Minibinder variants against a Pseudomonas Cupin 2 conserved barrel domain-containing protein

Target sequence: MKAIPIQAVLDGIPKPHPFAPACAELQPVAPFQPGPATVQLGHLDGEGPWQRHPEGDALLQVLEGEMEISLLAVIGLVREPLPAGSLYVVPRGLWYRLEAKAASILAVLPEKGESERSAYPLRVERSA

Starting binder, 90 residues: SSEDELEIMIQLRNIHILQMEKLKAFKAAVKSGEFNKEVRKAFKAFVKKSRADYKEAKKKLKEQGGKKALKLLKEERKKLDKLIKEIEAN

Here is the predicted structure of the unmutated complex.
Amino acid sequence: MKAIPIQAVLDGIPKPHPFAPACAELQPVAPFQPGPATVQLGHLDGEGPWQRHPEGDALLQVLEGEMEISLLAVIGLVREPLPAGSLYVVPRGLWYRLEAKAASILAVLPEKGESERSAYPLRVERSA
Amino acid sequence: SSEDELEIMIQLRNIHILQMEKLKAFKAAVKSGEFNKEVRKAFKAFVKKSRADYKEAKKKLKEQGGKKALKLLKEERKKLDKLIKEIEAN
């Protein structure tokens, strides 16, 4: 899982010419299966809580500022810088935490989510 | 399940890495003479929250019956506490 540098990707895609047929179809850059989800905007400064979305992928796009994501993946700890103009897809079911210096973000977040303020996002199975 | 416990243990190690990095940053500030009033306040807040989070995690693991994960949590806590004590001594 890796940040997608939007402008660098766009620079590699041919631009349409005014006197040519319509440009090629949009290019896929990442798989993304959010399920029922909302588009959200917000500001983050400092360290957010651990979050996860058990039933869908999340998309994060950094509009301004600097951000870092910590992801508790099965293969190990992922830490990824998310500079302004980058896009990141968080796979379903994984705990992630954002830390920022005055960042503005656009997110597509699954409707179902869990948030944990503890350093240990250990979810105890609840009794039925 | 033993598979659930293994996943928890992997995540505990990852969380431990993040916590140690924060403590090492505080220790670096002490060593460089940059452990000023604001940094000291942040350190005290980190320690207070870290202790509360540990107690909550320990309770949850005891309820789940994950003996190996609980042992790992306790072992990692000892390492964090040792570093905290070193920082507090300065």

The site on the target combines strand residues, including W50, L72, L77 and R79, with loop residues, notably the stretch from R117 to V124. The binder meets it mainly through helix 1, with support from helices 2 and 3. All structures and outcomes here are computed rather than measured, so real binding may differ. Each variant is made from, and compared with, the best design so far, called the parent.

The first variant is N14→I, in helix 1, where the asparagine rests against target G76 and L77 and hydrogen bonds to the L77 backbone. This substitution is predicted to disfavor binding, and it is dropped. No reliable complex emerges. Isoleucine cannot make the side-chain hydrogen bond, and its branching close to the helix backbone may fit poorly against the target strand.

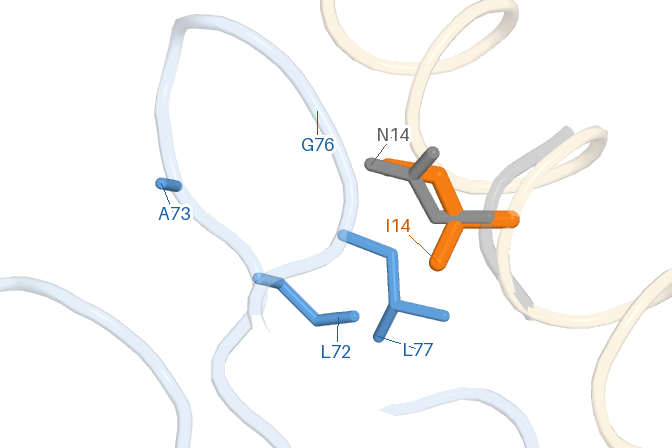
Binder N14→I, with the old side chain in gray, the new one in orange and target L72, A73, G76 and L77 in blue. These views use one predicted model apiece and draw its polar contacts as dashes; the description keeps to bonds found in a majority of the models.

Q11→N shortens a helix 1 side chain that has no consistent contact with the target. The predicted effect on binding is an improvement, and the variant becomes the parent. N11 now lies against target L72, suggesting that the shorter amide fits more easily at this spot.

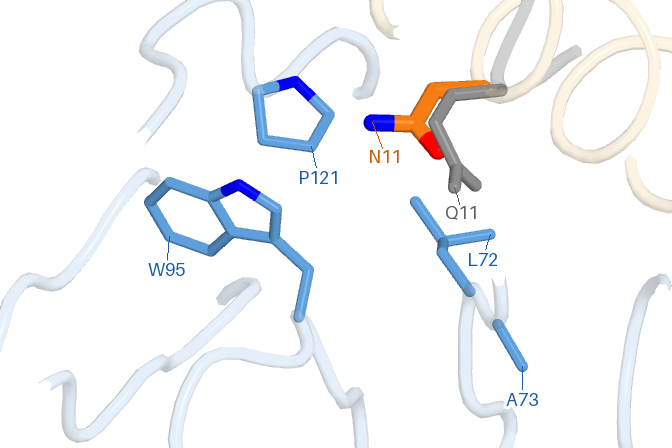
Binder Q11→N with target L72, A73, W95 and P121.

E7→Q removes the charge from a glutamate early in helix 1 that only grazes target V124. According to the prediction, this variant binds better than the parent, and it is carried forward. Q7 settles against V124, while binder L18 loses touch with target S70. A neutral amide is probably easier than a carboxylate to place beside a hydrophobic valine.

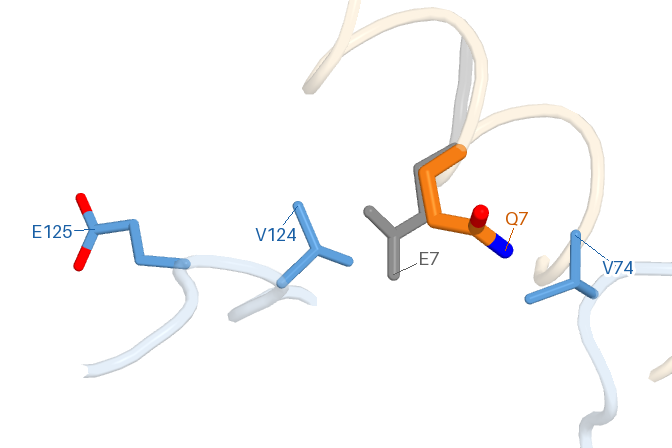
Binder E7→Q with target V74, V124 and E125.

L12→V alters a helix 1 leucine that leans on target Y120. With this substitution, the modelled interaction is badly undermined, and the parent stays. The binder can no longer be placed with confidence. Valine may be too short to reach the tyrosine ring, and it is also less suited to a helix.

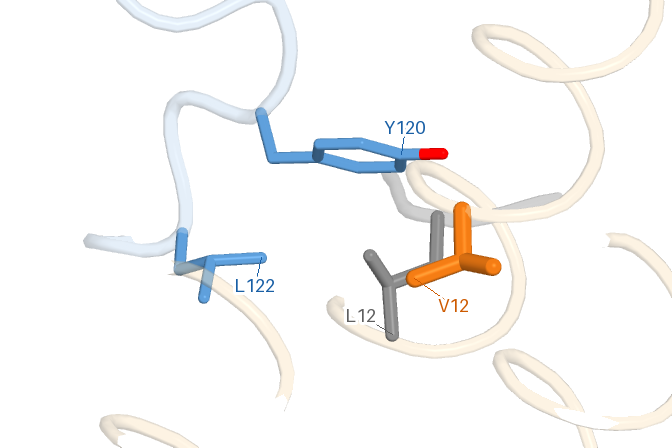
Binder L12→V with target Y120 and L122.

I10→A/Q19→W/D53→W spans two helices. In helix 1, I10 brushes target V74 and Q19 hydrogen bonds to target Y120. In helix 2, D53 lies along target S118, A119 and Y120 and hydrogen bonds to the A119 backbone. Together the substitutions are predicted to strongly disfavor binding, and none is kept. There is no dependable bound arrangement to inspect. Tryptophans in place of hydrogen-bonding residues could crowd the loop, but no single substitution can be blamed.

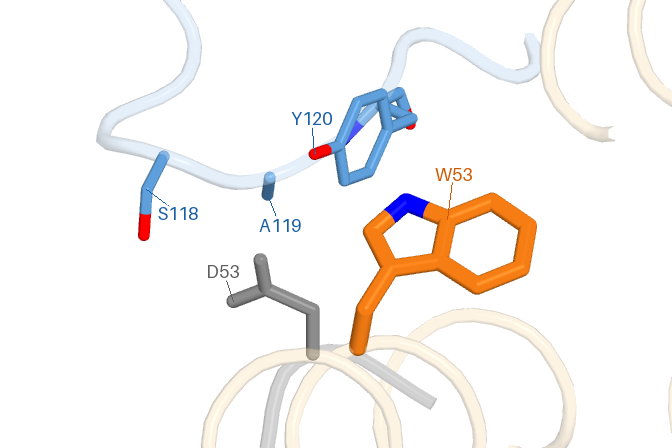
The binder's D53→W substitution with target S118, A119 and Y120.

N14→Y puts an aromatic ring where the parent's asparagine touches target G76 and L77. Judged against the parent, the computed effect on binding is about neutral, so N14 stays. Y14 keeps those neighbors, reaches target L72 and hydrogen bonds to the G76 backbone. Since tyrosine is accommodated, size alone is unlikely to explain the earlier result with isoleucine.

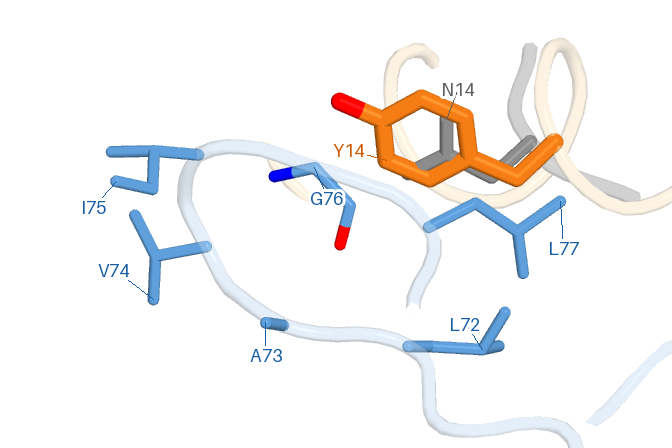
Binder N14→Y with the target stretch from L72 to L77.

I15→V trims a residue in the middle of helix 1 that contacts target L72, Y120 and P121. The variant is predicted to bind about as well as the parent and is not adopted. V15 touches target A119 and Y120 but gives up L72 and P121. A somewhat smaller hydrophobic side chain seems to be adequate here.

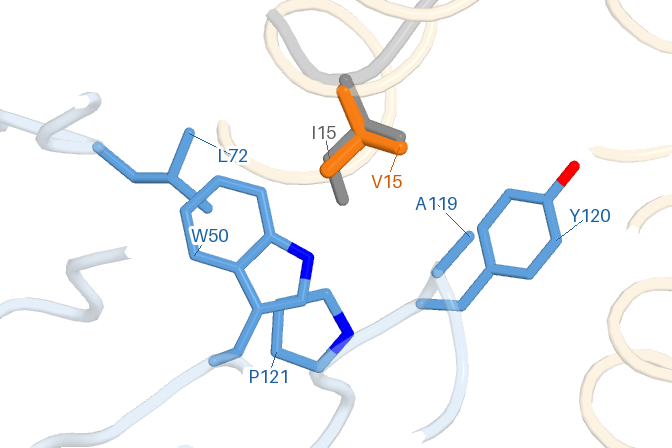
Binder I15→V with target W50, L72, A119, Y120 and P121.

I8→L/I15→L changes the shape of two helix 1 side chains, with I8 resting on target V124 and I15 on L72, Y120 and P121. Owing to this pair, the modelled interaction is reinforced, and both leucines enter the parent. L8 shifts to target L122, while L15 keeps the isoleucine's partners and adds target W50. An approach between like charges, binder E56 and target E116, also disappears. Leucine may fill the space between strands and loop more fully, although the two substitutions cannot be credited separately.

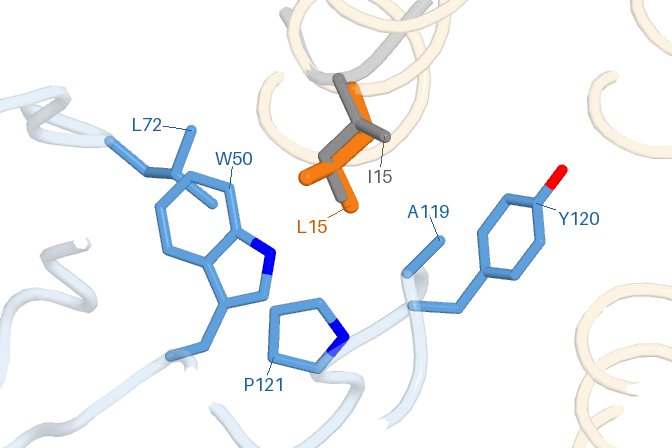
The binder's I15→L substitution with target W50, L72, A119, Y120 and P121.

L8→F enlarges the residue that now sits on target L122. This substitution is expected to disfavor binding heavily, so L8 is retained. F8 leaves L122 and only skims target R123, and binder D4 loses its contact with target V124. The rigid ring may be too bulky to lie against this part of the loop.

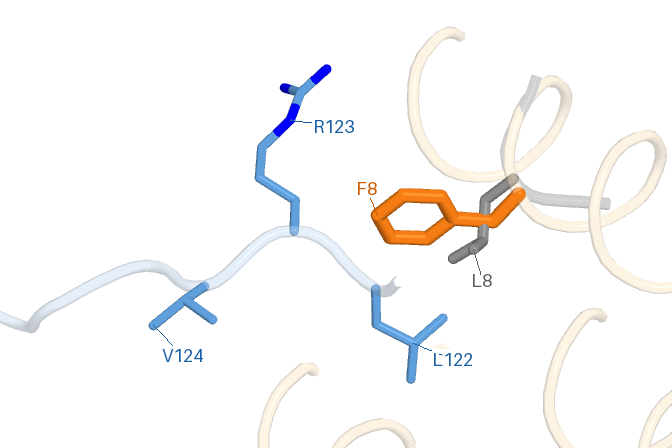
Binder L8→F with target L122, R123 and V124.

R13→K/N14→S/A29→K lies wholly in helix 1. Of the old residues, only N14 consistently meets the target, at G76 and L77. The predicted effect on binding is a gain, and all three substitutions are carried forward. S14 touches L77 and hydrogen bonds to its backbone, while neither lysine finds a lasting partner on the target. Elsewhere, binder Q7 gains contact with target V74 and a hydrogen bond to its backbone, and binder Q19 closes against target Y120. The small serine may let the helix seat more snugly, but indirect help from the lysines cannot be excluded.

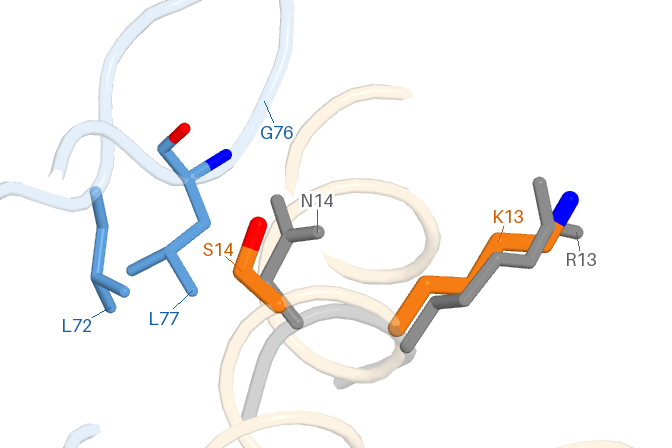
The binder's N14→S and R13→K substitutions with target L72, G76 and L77.

Q7→W/L18→Y/D53→I alters three interface residues. Q7 contacts target V74 and V124, L18 in helix 1 covers target W50, L77 and R79, and D53 lines target S118 to Y120. According to the prediction, the variant binds far worse than the parent, and it is discarded. It has no well-defined position on the target. Losing the hydrogen bonds to the V74 and A119 backbones could contribute, as could added bulk at positions 7 and 18.

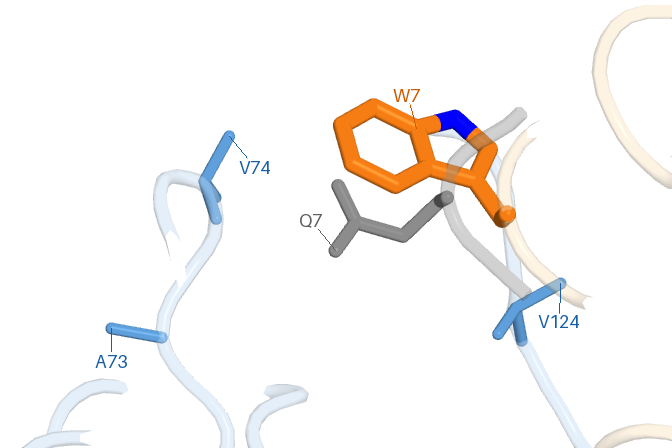
The binder's Q7→W substitution, with the variant laid onto the parent's pose beside target A73, V74 and V124.

Q7→E returns the starting glutamate to a position where glutamine touches target V74 and V124 and hydrogen bonds to the V74 backbone. Due to this reversal, the computed interaction is weakened, and Q7 stays. E7 holds no stable contact, and binder D4, L8 and Q19 lose their packing against target V124, L122 and Y120, respectively. Glutamate carries a charge and cannot donate a hydrogen bond as the amide can, which may explain why glutamine is preferred in both backgrounds.

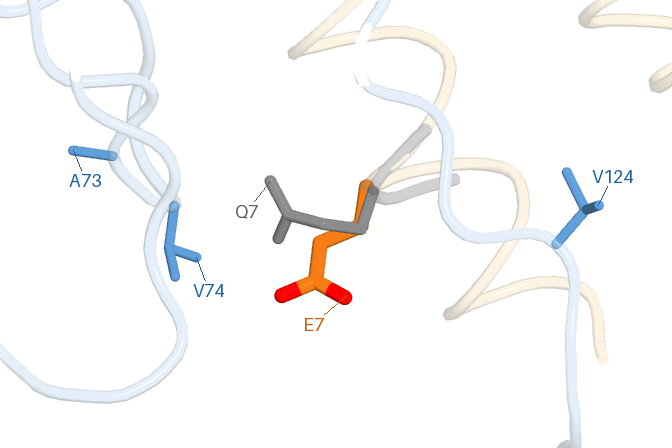
Binder Q7→E with target A73, V74 and V124.

Q19→I replaces a glutamine that both rests on target Y120 and hydrogen bonds to it. The substitution has a roughly neutral influence on predicted binding, and the parent is unchanged. I19 lies against target A119 and Y120, so hydrophobic contact may make up for the missing hydrogen bond.

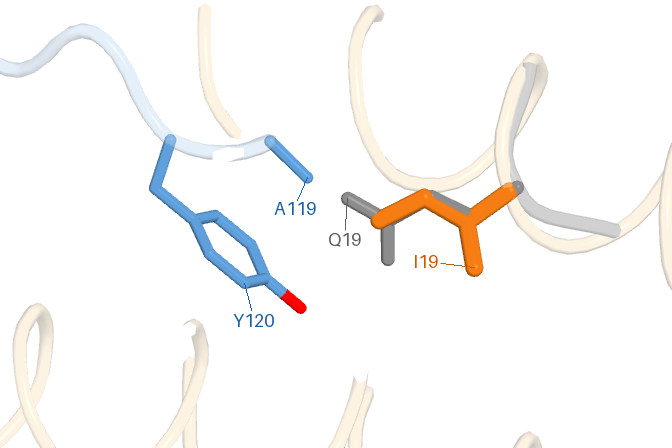
Binder Q19→I with target A119 and Y120.

Q7→E/L15→A combines the charge change beside target V74 and V124 with truncation of the leucine that touches target W50, L72, Y120 and P121. The expected effect on binding is a large reduction, and the variant is set aside. A15 reaches only Y120, and E7 merely brushes target R52. Binder S14 loses its hydrogen bond, and binder Q19 shifts its packing from Y120 to A119. New contacts from binder N11 to the target P121 backbone and from binder L12 to target L122 do not compensate. Because Q7→E alone costs less, the space left by alanine probably adds to the loss.

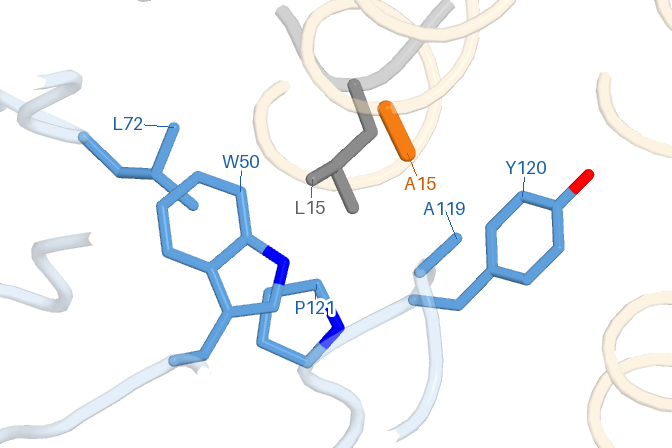
The binder's L15→A substitution with target W50, L72, A119, Y120 and P121.

N11→V/L15→Y/D53→L changes the asparagine on target L72, the leucine between target W50 and Y120, and the aspartate bonded to the target A119 backbone. The prediction has this variant binding much worse than the parent, which is kept. No trustworthy complex is obtained, so contacts cannot show which substitution is responsible.

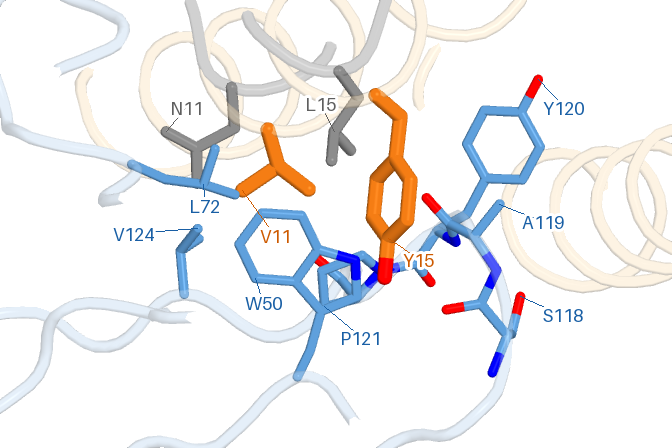
The binder's L15→Y and N11→V substitutions, with the variant laid onto the parent's pose near target W50, L72, Y120 and P121.

L15→Y alone changes just the leucine nestled among target W50, L72, Y120 and P121. As a result, the modelled interaction is severely undermined, and L15 stays. Again the binder finds no convincing placement. Tyrosine is probably too large or too polar for a space that accepts valine, isoleucine and leucine, and it could by itself account for the preceding result.

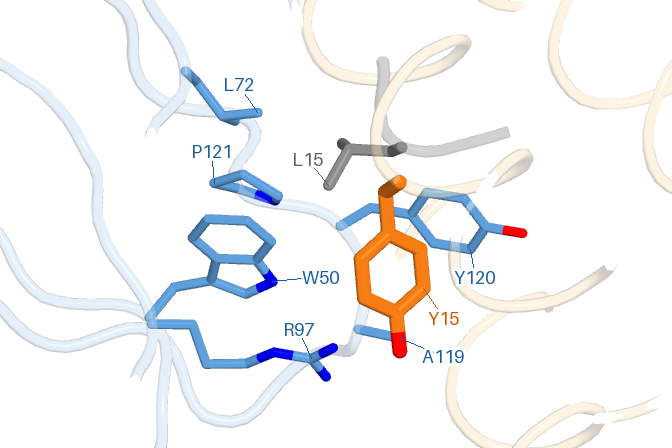
Binder L15→Y with target W50, L72, R97, A119, Y120 and P121.

The best design overall carries E7→Q/I8→L/Q11→N/R13→K/N14→S/I15→L/A29→K. It is predicted to bind far better than the starting binder, and its interface is modelled with confidence.

Final binder sequence: SSEDELQLMINLKSLHILQMEKLKAFKAKVKSGEFNKEVRKAFKAFVKKSRADYKEAKKKLKEQGGKKALKLLKEERKKLDKLIKEIEAN

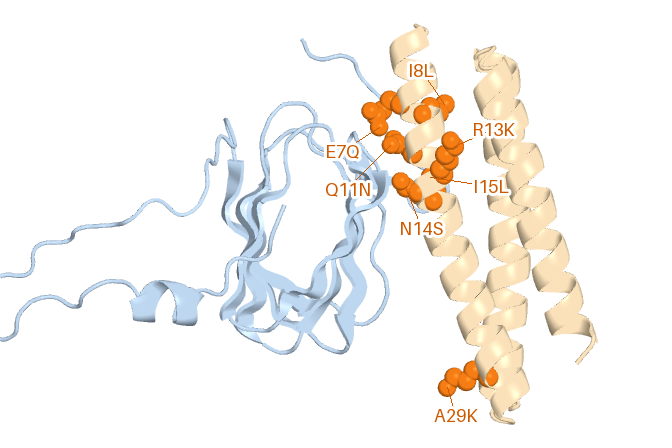
The whole final complex, with the target in pale blue, the binder in pale orange and side chains that differ from the start as orange spheres.

Against this target, the predictions favor a helix with a face of medium-sized aliphatic side chains. Binder L15 bridges target W50, L72, Y120 and P121, flanked by L8 on target L122, L12 on target Y120 and L18 on target W50, L77 and R79. Around these they favor neutral polar residues: glutamine at position 7 for the target V74 backbone, asparagine at 11 beside target L72 and, less certainly, serine at 14 for the target L77 backbone. Position 14 also tolerates tyrosine, and position 19 accepts glutamine or isoleucine. The best design retains salt bridges from binder E21 to target R79 and from binder K22 to target E47 and E99, as well as the hydrogen bond from binder D53 to the target A119 backbone, though none of these is tested in isolation. The predictions argue against glutamate at binder position 7, phenylalanine at 8, valine at 12, isoleucine at 14, and tyrosine or probably alanine at 15. Combinations that put a large hydrophobic residue at 53 also fare poorly, although that position's share of the loss is unknown.